Nanobody substitutions against a PAAR domain-containing protein

The target is a PAAR domain-containing protein from Betaproteobacteria: MSRAIICVGDTTTHGGQVLEGDGQILVLGRAVARVGDRVRCPKCKGVYVIVEGDPKLSALNGQNIALEGMQTSCGARLISSQTNAKCD

The starting nanobody, numbered sequentially along its chain: EVQLVESGGGLVQPGGSLRLSCAASGVFDVVDVLGWFRQAPGKGREFVATHPDSDDSDRTNYADSVKGRFTISRDNAGNSVYLQMNSLRAEDTAVYYCLFSSLDKGGYVGGGSYWGQGTQVTVSS

Co-folded model of the target and the binder:
């Protein structure tokens, strides 16, 4: 089953939001999120980072691309706002 | 501007220990997340451990593969983060990178994520 790619502006199960991504990789005009990219979390209050990524798909600097359902450092899971671009 | 320098890597036998250090230059007002990531040859950079900036928060997180073996810590001044690595295994071989991330303030030019240059850890007989 393929999983949707996570982009800047996508939400989390904690009501958070992805703050950054690789501006050189766009999906529907939004930068694709990677391991280490910042996420705001209103439930956990503060800034956290994406800690999971697809081991088969990396940005140029080696940061793996984040997919739907992957975790942040506060335990939230990422939710994609689109279903057109998927990895698997 | 924030510059990060990792140290403490090296060659160690399986079962051995290493302590990694990451020192941030030019302490800036706000760091929200401190962390360690690693990248093995031919693979992407993966999560190892994160520590919140605050002494009052107990929100350290570890990758499942390192729980019970690795401990992230920071000094009281907030300029350094450490990774104590015990019971090392061949699969821990990687370049280890520290990460300092901040939101909007205190960091370089409106906040951001800052990565170190990496330090090599090799676990081999």
């Amino acid at each position: 089953m393929s999983r949707a790619i996570i982009c800047v502006g996508d939400t989390t199960t904690h009501g958070g939001q992805v703050l950054e991504g690789d501006g050189q990789i766009l999906v529907l005009g939004r930068a694709v999120a990677r391991v280490g990219d910042r996420v705001r979390c209103p439930k956990c209050k503060g800034v956290y980072v994406i800690v999971e990524g697809d081991p088969k798909l990396s940005a140029l600097n080696g940061q793996n691309i984040a997919l739907e359902g992957m975790q942040t450092s506060c335990g939230a899971r990422l939710i994609s706002s689109q279903t057109n671009a998927k990895c698997d | 501007e924030v510059q990060l320098v990792e140290s403490g890597g090296g060659l160690v036998q399986p079962g051995g220990s290493l302590r990694l250090s990451c020192a941030a230059s030019g302490v800036f007002d706000v760091v929200d997340v401190l962390g360690w990531f690693r990248q093995a040859p031919g693979k992407g950079r993966e999560f190892v451990a994160t520590h919140p900036d605050s002494d009052d928060s107990d929100r350290t997180n570890y990758a499942d593969s390192v729980k019970g073996r690795f401990t992230i810590s920071r000094d009281n001044a907030g300029n350094s983060v450490y990774l104590q690595m015990n019971s090392l295994r061949a699969e821990d071989t990687a370049v280890y990178y520290c990460l300092f991330s901040s939101l909007d303030k205190g960091g370089y030019v409106g906040g951001g994520s800052y990565w170190g240059q990496g330090t090599q850890v090799t676990v081999s007989s």

All structures and effects on binding described here are computed predictions, not measurements.

L99R+S101L is predicted to impair binding. In the starting design, CDR3 residue Leu99 grazes target Gly36 and Val49, while Ser101 grazes target Arg38. The mutant has no reliably modelled pose. A charge beside a nonpolar patch, or extra bulk against the arginine, could be responsible.

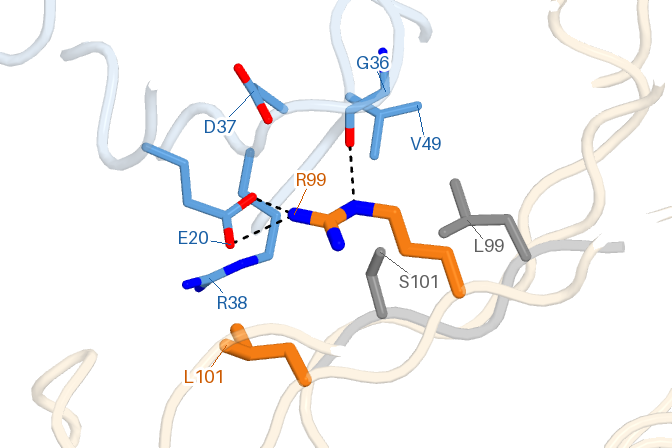
L99R+S101L near target Gly36, Arg38 and Val49, with old side chains in gray, new ones in orange and target residues in blue. Throughout, dashed lines are the polar contacts of just the one model drawn; only those that persist from model to model count as bonds in the text.

D32L+S113Y also has lower predicted affinity than the start. Asp32 in CDR1 originally rests against target Val47, and Ser113 in CDR3 hydrogen-bonds to target Glu20. The mutant cannot be placed confidently, but the much longer tyrosine may be unable to reproduce the serine's bond.

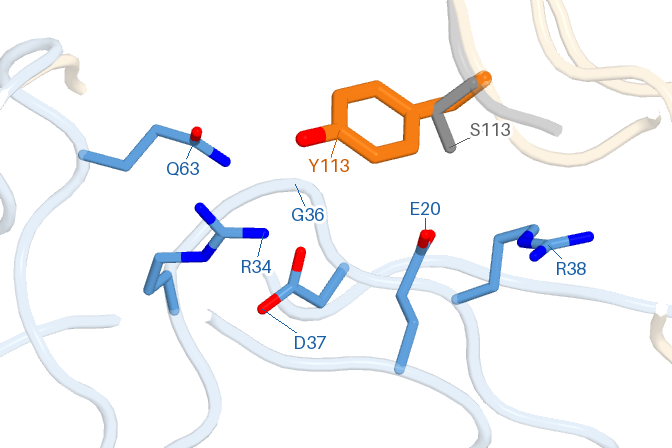
S113Y near target Glu20 and Arg38, with the mutant laid onto the earlier pose.

F28T+P52E+S101A is computed to be unfavorable. Neither Phe28 in CDR1 nor Pro52 in CDR2 consistently touches the target, and Ser101 only brushes target Arg38. These contacts do not explain why the pose becomes uncertain, though altered loop shape is a possibility.

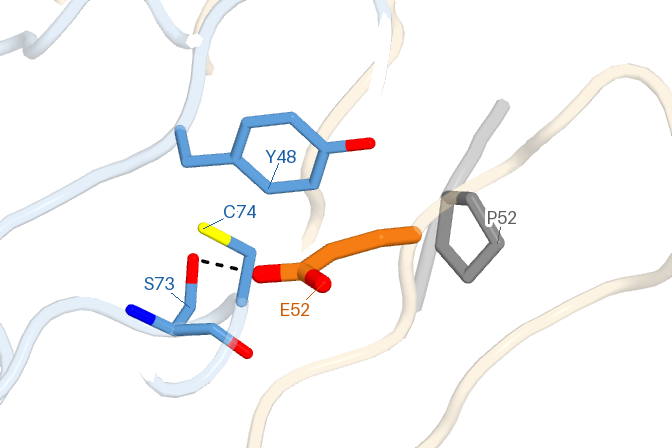
P52E with target Tyr48, Ser73 and Cys74.

With D32V+V33S+S101E+L103V, predicted affinity is lower and no clear pose emerges. In the starting binder, Asp32 and Val33 lie along the target's Val47–Val49 stretch, and Ser101 and Leu103 skim target Arg38. Glutamate might seem a natural partner for that arginine, but any benefit is not enough in this combination.

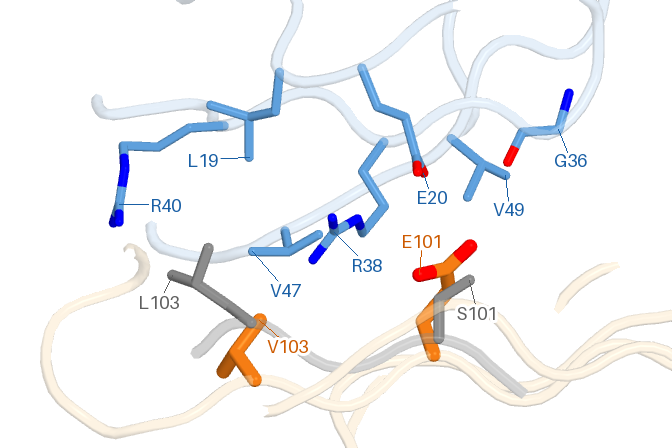
S101E+L103V near target Arg38 and Arg40, with the mutant laid onto the earlier pose.

T50S+S113H leaves predicted affinity about the same, although the binder adopts a different pose. Position 50 in CDR2 shifts its light contact from target Val49 and Ser73 to Ser73 and Cys74. His113 lies against target Val35 instead of bonding to Glu20. The starting design remains the best so far.

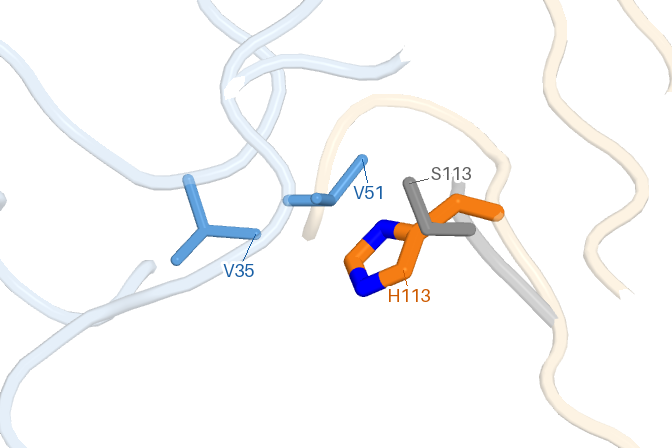
S113H near target Val35 and Val51, with the old binder laid onto the new pose.

S54P+Y108S is predicted to improve binding and becomes the best design so far. Neither position 54 in CDR2 nor 108 in CDR3 makes a steady target contact, before or after. The gains are in the framework, where binder Arg45 now packs against target Asn61, and binder Asn61 against target Ser73. The effect seems indirect, perhaps from proline stiffening one loop or serine relieving bulk in the other.

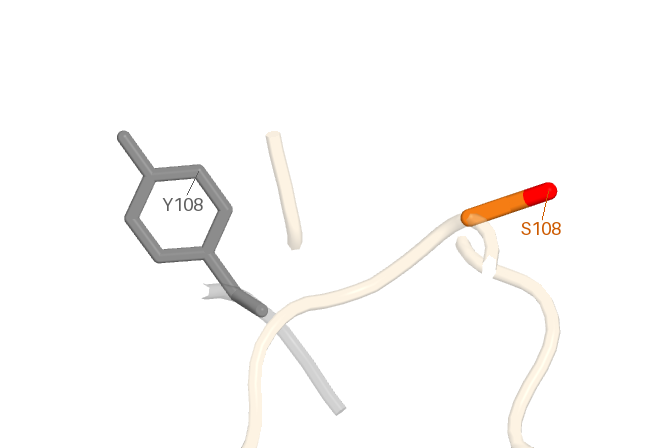
Y108S, with the old binder laid onto the new pose and no target residue close enough to draw.

R59W+L99D is computed to be strongly unfavorable against this new best design, and its pose is unresolved. Arg59 in CDR2 had donated a hydrogen bond to the backbone of target Cys44, which a rigid tryptophan may not reach. Aspartate at 99 would also bring a charge to target Gly36 and Val49, where no side chain can compensate for it.

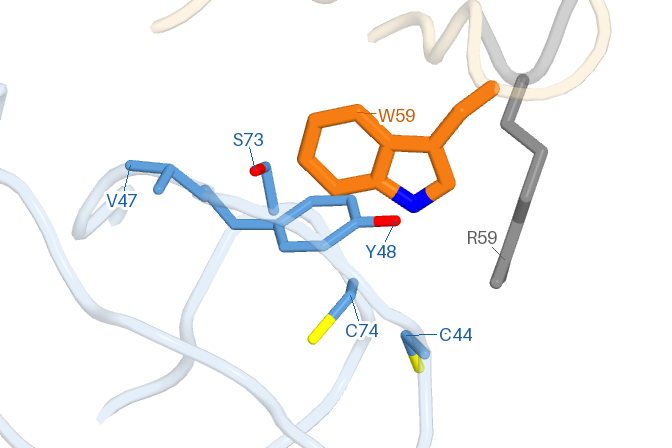
R59W near target Cys44 and Tyr48, with the mutant laid onto the earlier pose.

Predicted affinity is also much lower for R59D+L99P, again without a dependable pose. A charged aspartate cannot donate the binder's hydrogen bond to target Cys44. Proline keeps position 99 nonpolar but may distort the base of CDR3. Either substitution could account for the loss.

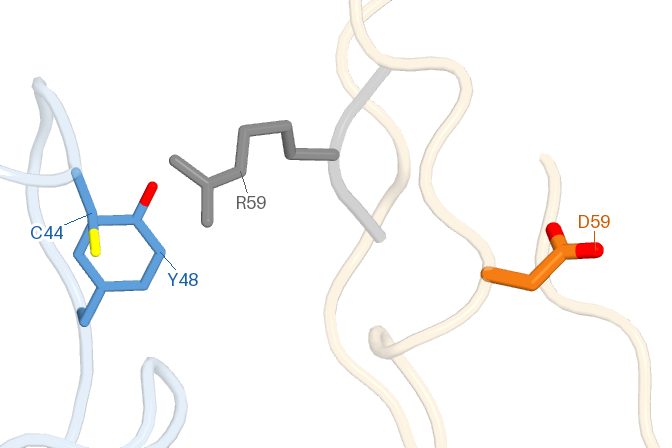
R59D near target Cys44 and Tyr48, with the mutant laid onto the earlier pose.

D53R+S102L+L103D raises predicted affinity, and all three substitutions are carried forward. The contacts at these positions hardly change. Position 53 in CDR2 stays off the target, Leu102 keeps the backbone hydrogen bond that serine made to target Arg38, and Asp103 brushes that arginine as leucine did. A negative charge near target Arg38 and Arg40 plausibly helps, but the contacts do not establish this.

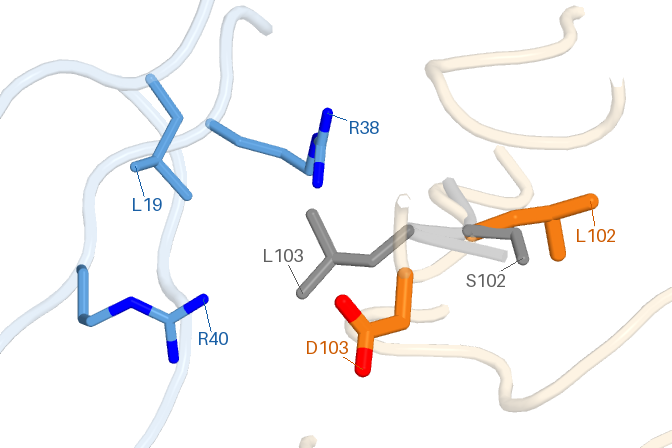
S102L+L103D with target Leu19, Arg38 and Arg40.

V33W+D56L+S57Y+G112N is predicted to impair binding severely, leaving no trustworthy pose. In the best design so far, binder Val33 sits against target Val47 and Asp56 against target Gly46. Binder Ser57 grazes target Cys44, Lys45 and Tyr48, and Gly112 grazes target Glu20 and Arg38. Putting much larger side chains at 33, 57 and 112 may crowd the interface.

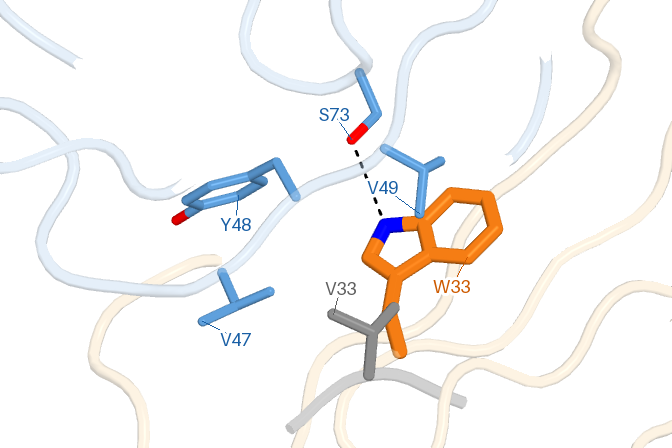
V33W beside target Val47, Tyr48 and Val49.

T50V+S101G+G112P+S113L is computed to be unfavorable. Val50 no longer reaches target Val49, and Gly101 only grazes target Arg38, which serine now packs against in the best design so far. Leu113 touches target Glu20 and Arg38 but cannot make the serine's hydrogen bond to the glutamate. Target Arg38 does gain bonds to the binder backbone at Gly111 and Pro112, and contact with binder Val33, but these apparently fail to offset the losses.

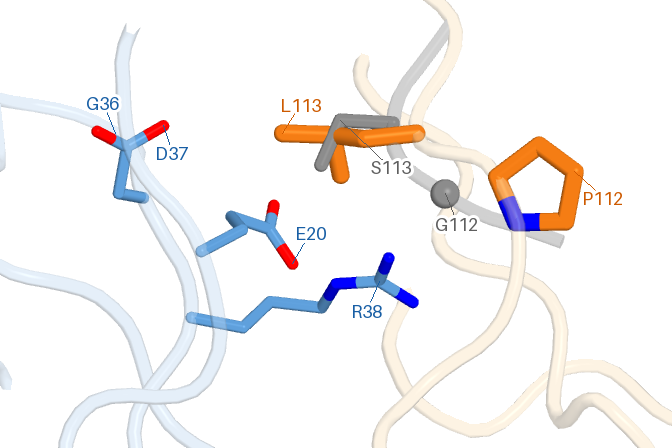
S113L+G112P near target Glu20 and Arg38.

S101A+G107P has higher predicted affinity and becomes the best design so far. Ala101 packs against target Arg38 as serine did, while Pro107 has no steady contact and may act by restraining CDR3. Binder Asp32 gives up a salt bridge with target Arg38 and bonds to the backbone of target Val47, and binder Val33 gains contact with target Tyr48 and Val49. Binder Phe47 and Asp56 lose touch with target Ser73 and Gly46, respectively. S101A was also part of an unfavorable mutant, so the accompanying substitutions or the background evidently matter.

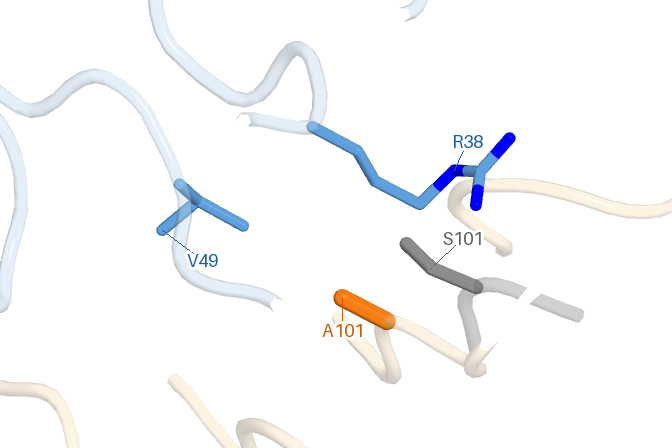
S101A with target Arg38 and Val49.

For D32S+G106Y, predicted affinity is essentially unchanged, and neither substitution is kept. Ser32 still touches target Val47 but loses the bond to its backbone. In CDR3, the backbones of Asp103, Tyr106 and Pro107 now bond to target Arg38. Asp103 loses a salt bridge with target Arg40, and Asp104 takes over its contact with target Val47. The gains and losses seem to cancel.

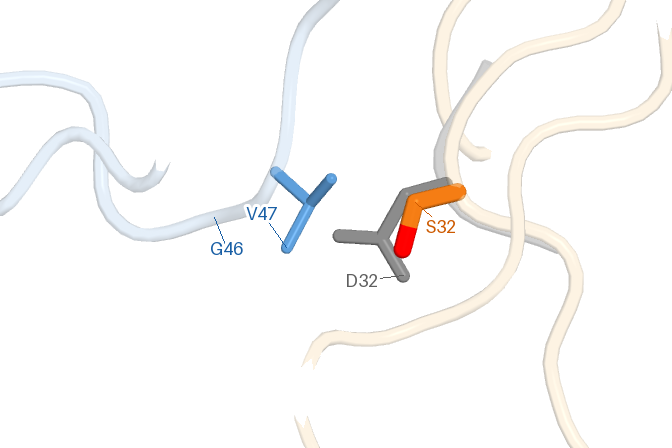
D32S beside target Gly46 and Val47.

D32M+T50F+S57G+K105G is predicted to improve binding, and all four substitutions are kept. Thr50 packed only against target Ser73, whereas Phe50 also covers target Tyr48 and Val49, a surface suited to an aromatic ring. Lys105 held a positive charge close to target Arg40, and Gly105 replaces that likely repulsion with a backbone hydrogen bond. Met32 lets go of target Val47, and position 57 makes no steady contact either way.

Elsewhere in this mutant, binder Asp103 bonds to the backbone of target Val47, Ser108 pairs backbone to backbone with target Leu19, and Arg45 packs against target Asn61. Binder Val33 leaves target Tyr48 and Val49, and Arg53 loses a bond to the backbone of target Lys45. Positions 50 and 105 offer the clearest explanation, though neither is tested alone.

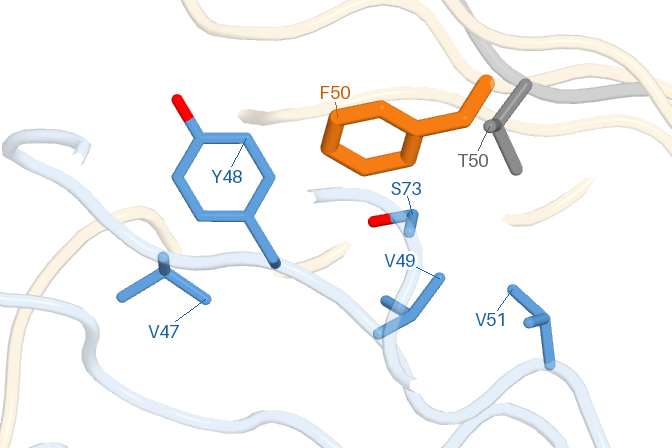
T50F with target Tyr48, Val49 and Ser73.

L99D+V109N lowers predicted affinity sharply, and the mutant cannot be positioned with confidence. Binder Leu99 had packed against target Gly36, and Val109 had lightly touched target Gly21, Gly23 and Ala31. Polar side chains probably pay for shedding water against these small residues and get little in return.

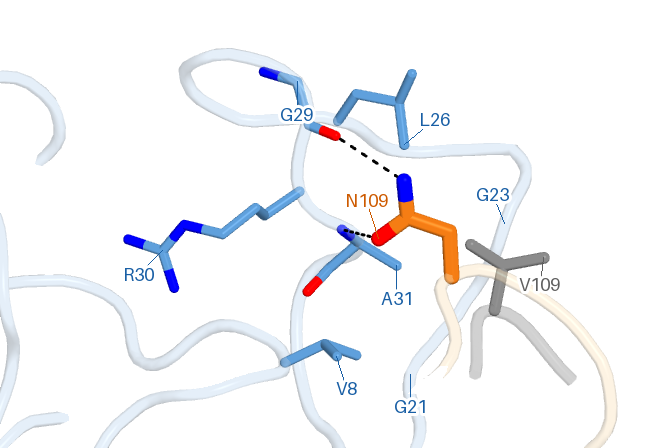
V109N near target Gly21, Gly23 and Ala31.

F50K+R59I+G105D+S108K is computed to be highly unfavorable, with no settled pose. It removes the binder's ring from target Tyr48, Val49 and Ser73, and the long arginine from target Cys44 and Tyr48. It also changes Gly105 and Ser108, whose backbones bond to target Arg40 and Leu19. Aspartate could in principle pair with target Arg40, but the loop may depend on glycine's flexibility.

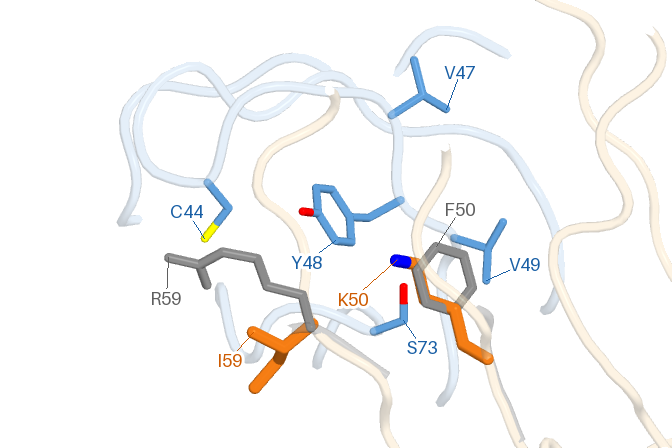
F50K+R59I near target Cys44, Tyr48 and Val49, with the mutant laid onto the earlier pose.

The best design overall carries D32M+T50F+D53R+S54P+S57G+S101A+S102L+L103D+K105G+G107P+Y108S. It has a confidently modelled interface and much higher predicted affinity than the start.

Its sequence is: EVQLVESGGGLVQPGGSLRLSCAASGVFDVVMVLGWFRQAPGKGREFVAFHPRPDDGDRTNYADSVKGRFTISRDNAGNSVYLQMNSLRAEDTAVYYCLFALDDGGPSVGGGSYWGQGTQVTVSS

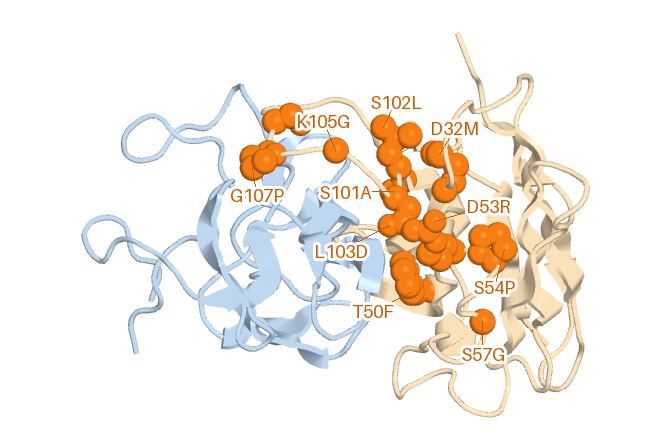
The final complex, with the target in pale blue, the binder in pale orange and side chains that differ from the start as orange spheres.

The predictions favor a binder that covers the target's Val35–Gly36 and Val47–Val51 surfaces with nonpolar side chains: Val33, Phe50 and Leu99, together with framework Phe37, Phe47 and Trp115. Binder Arg59 lies along target Cys44 and Tyr48, while binder Arg45 and Asn61 bond to the target backbone at Asn61–Gly62 and Ser73, respectively.

In CDR3, the favored arrangement has a small Ala101 and a nonpolar Leu102 against target Arg38, Asp103 bonding to the backbone of target Val47, and the Ser113 hydroxyl reaching target Glu20. Gly105, Ser108 and Gly111 use their backbones to engage target Arg40, Leu19 and Arg38, and Pro107 rests on target Leu19.

The predictions argue against charge or proline at binder position 99, replacing Arg59 or Val33, and lysine at 50 or 105. Because every mutant combines several substitutions, each of these single-position preferences remains an inference.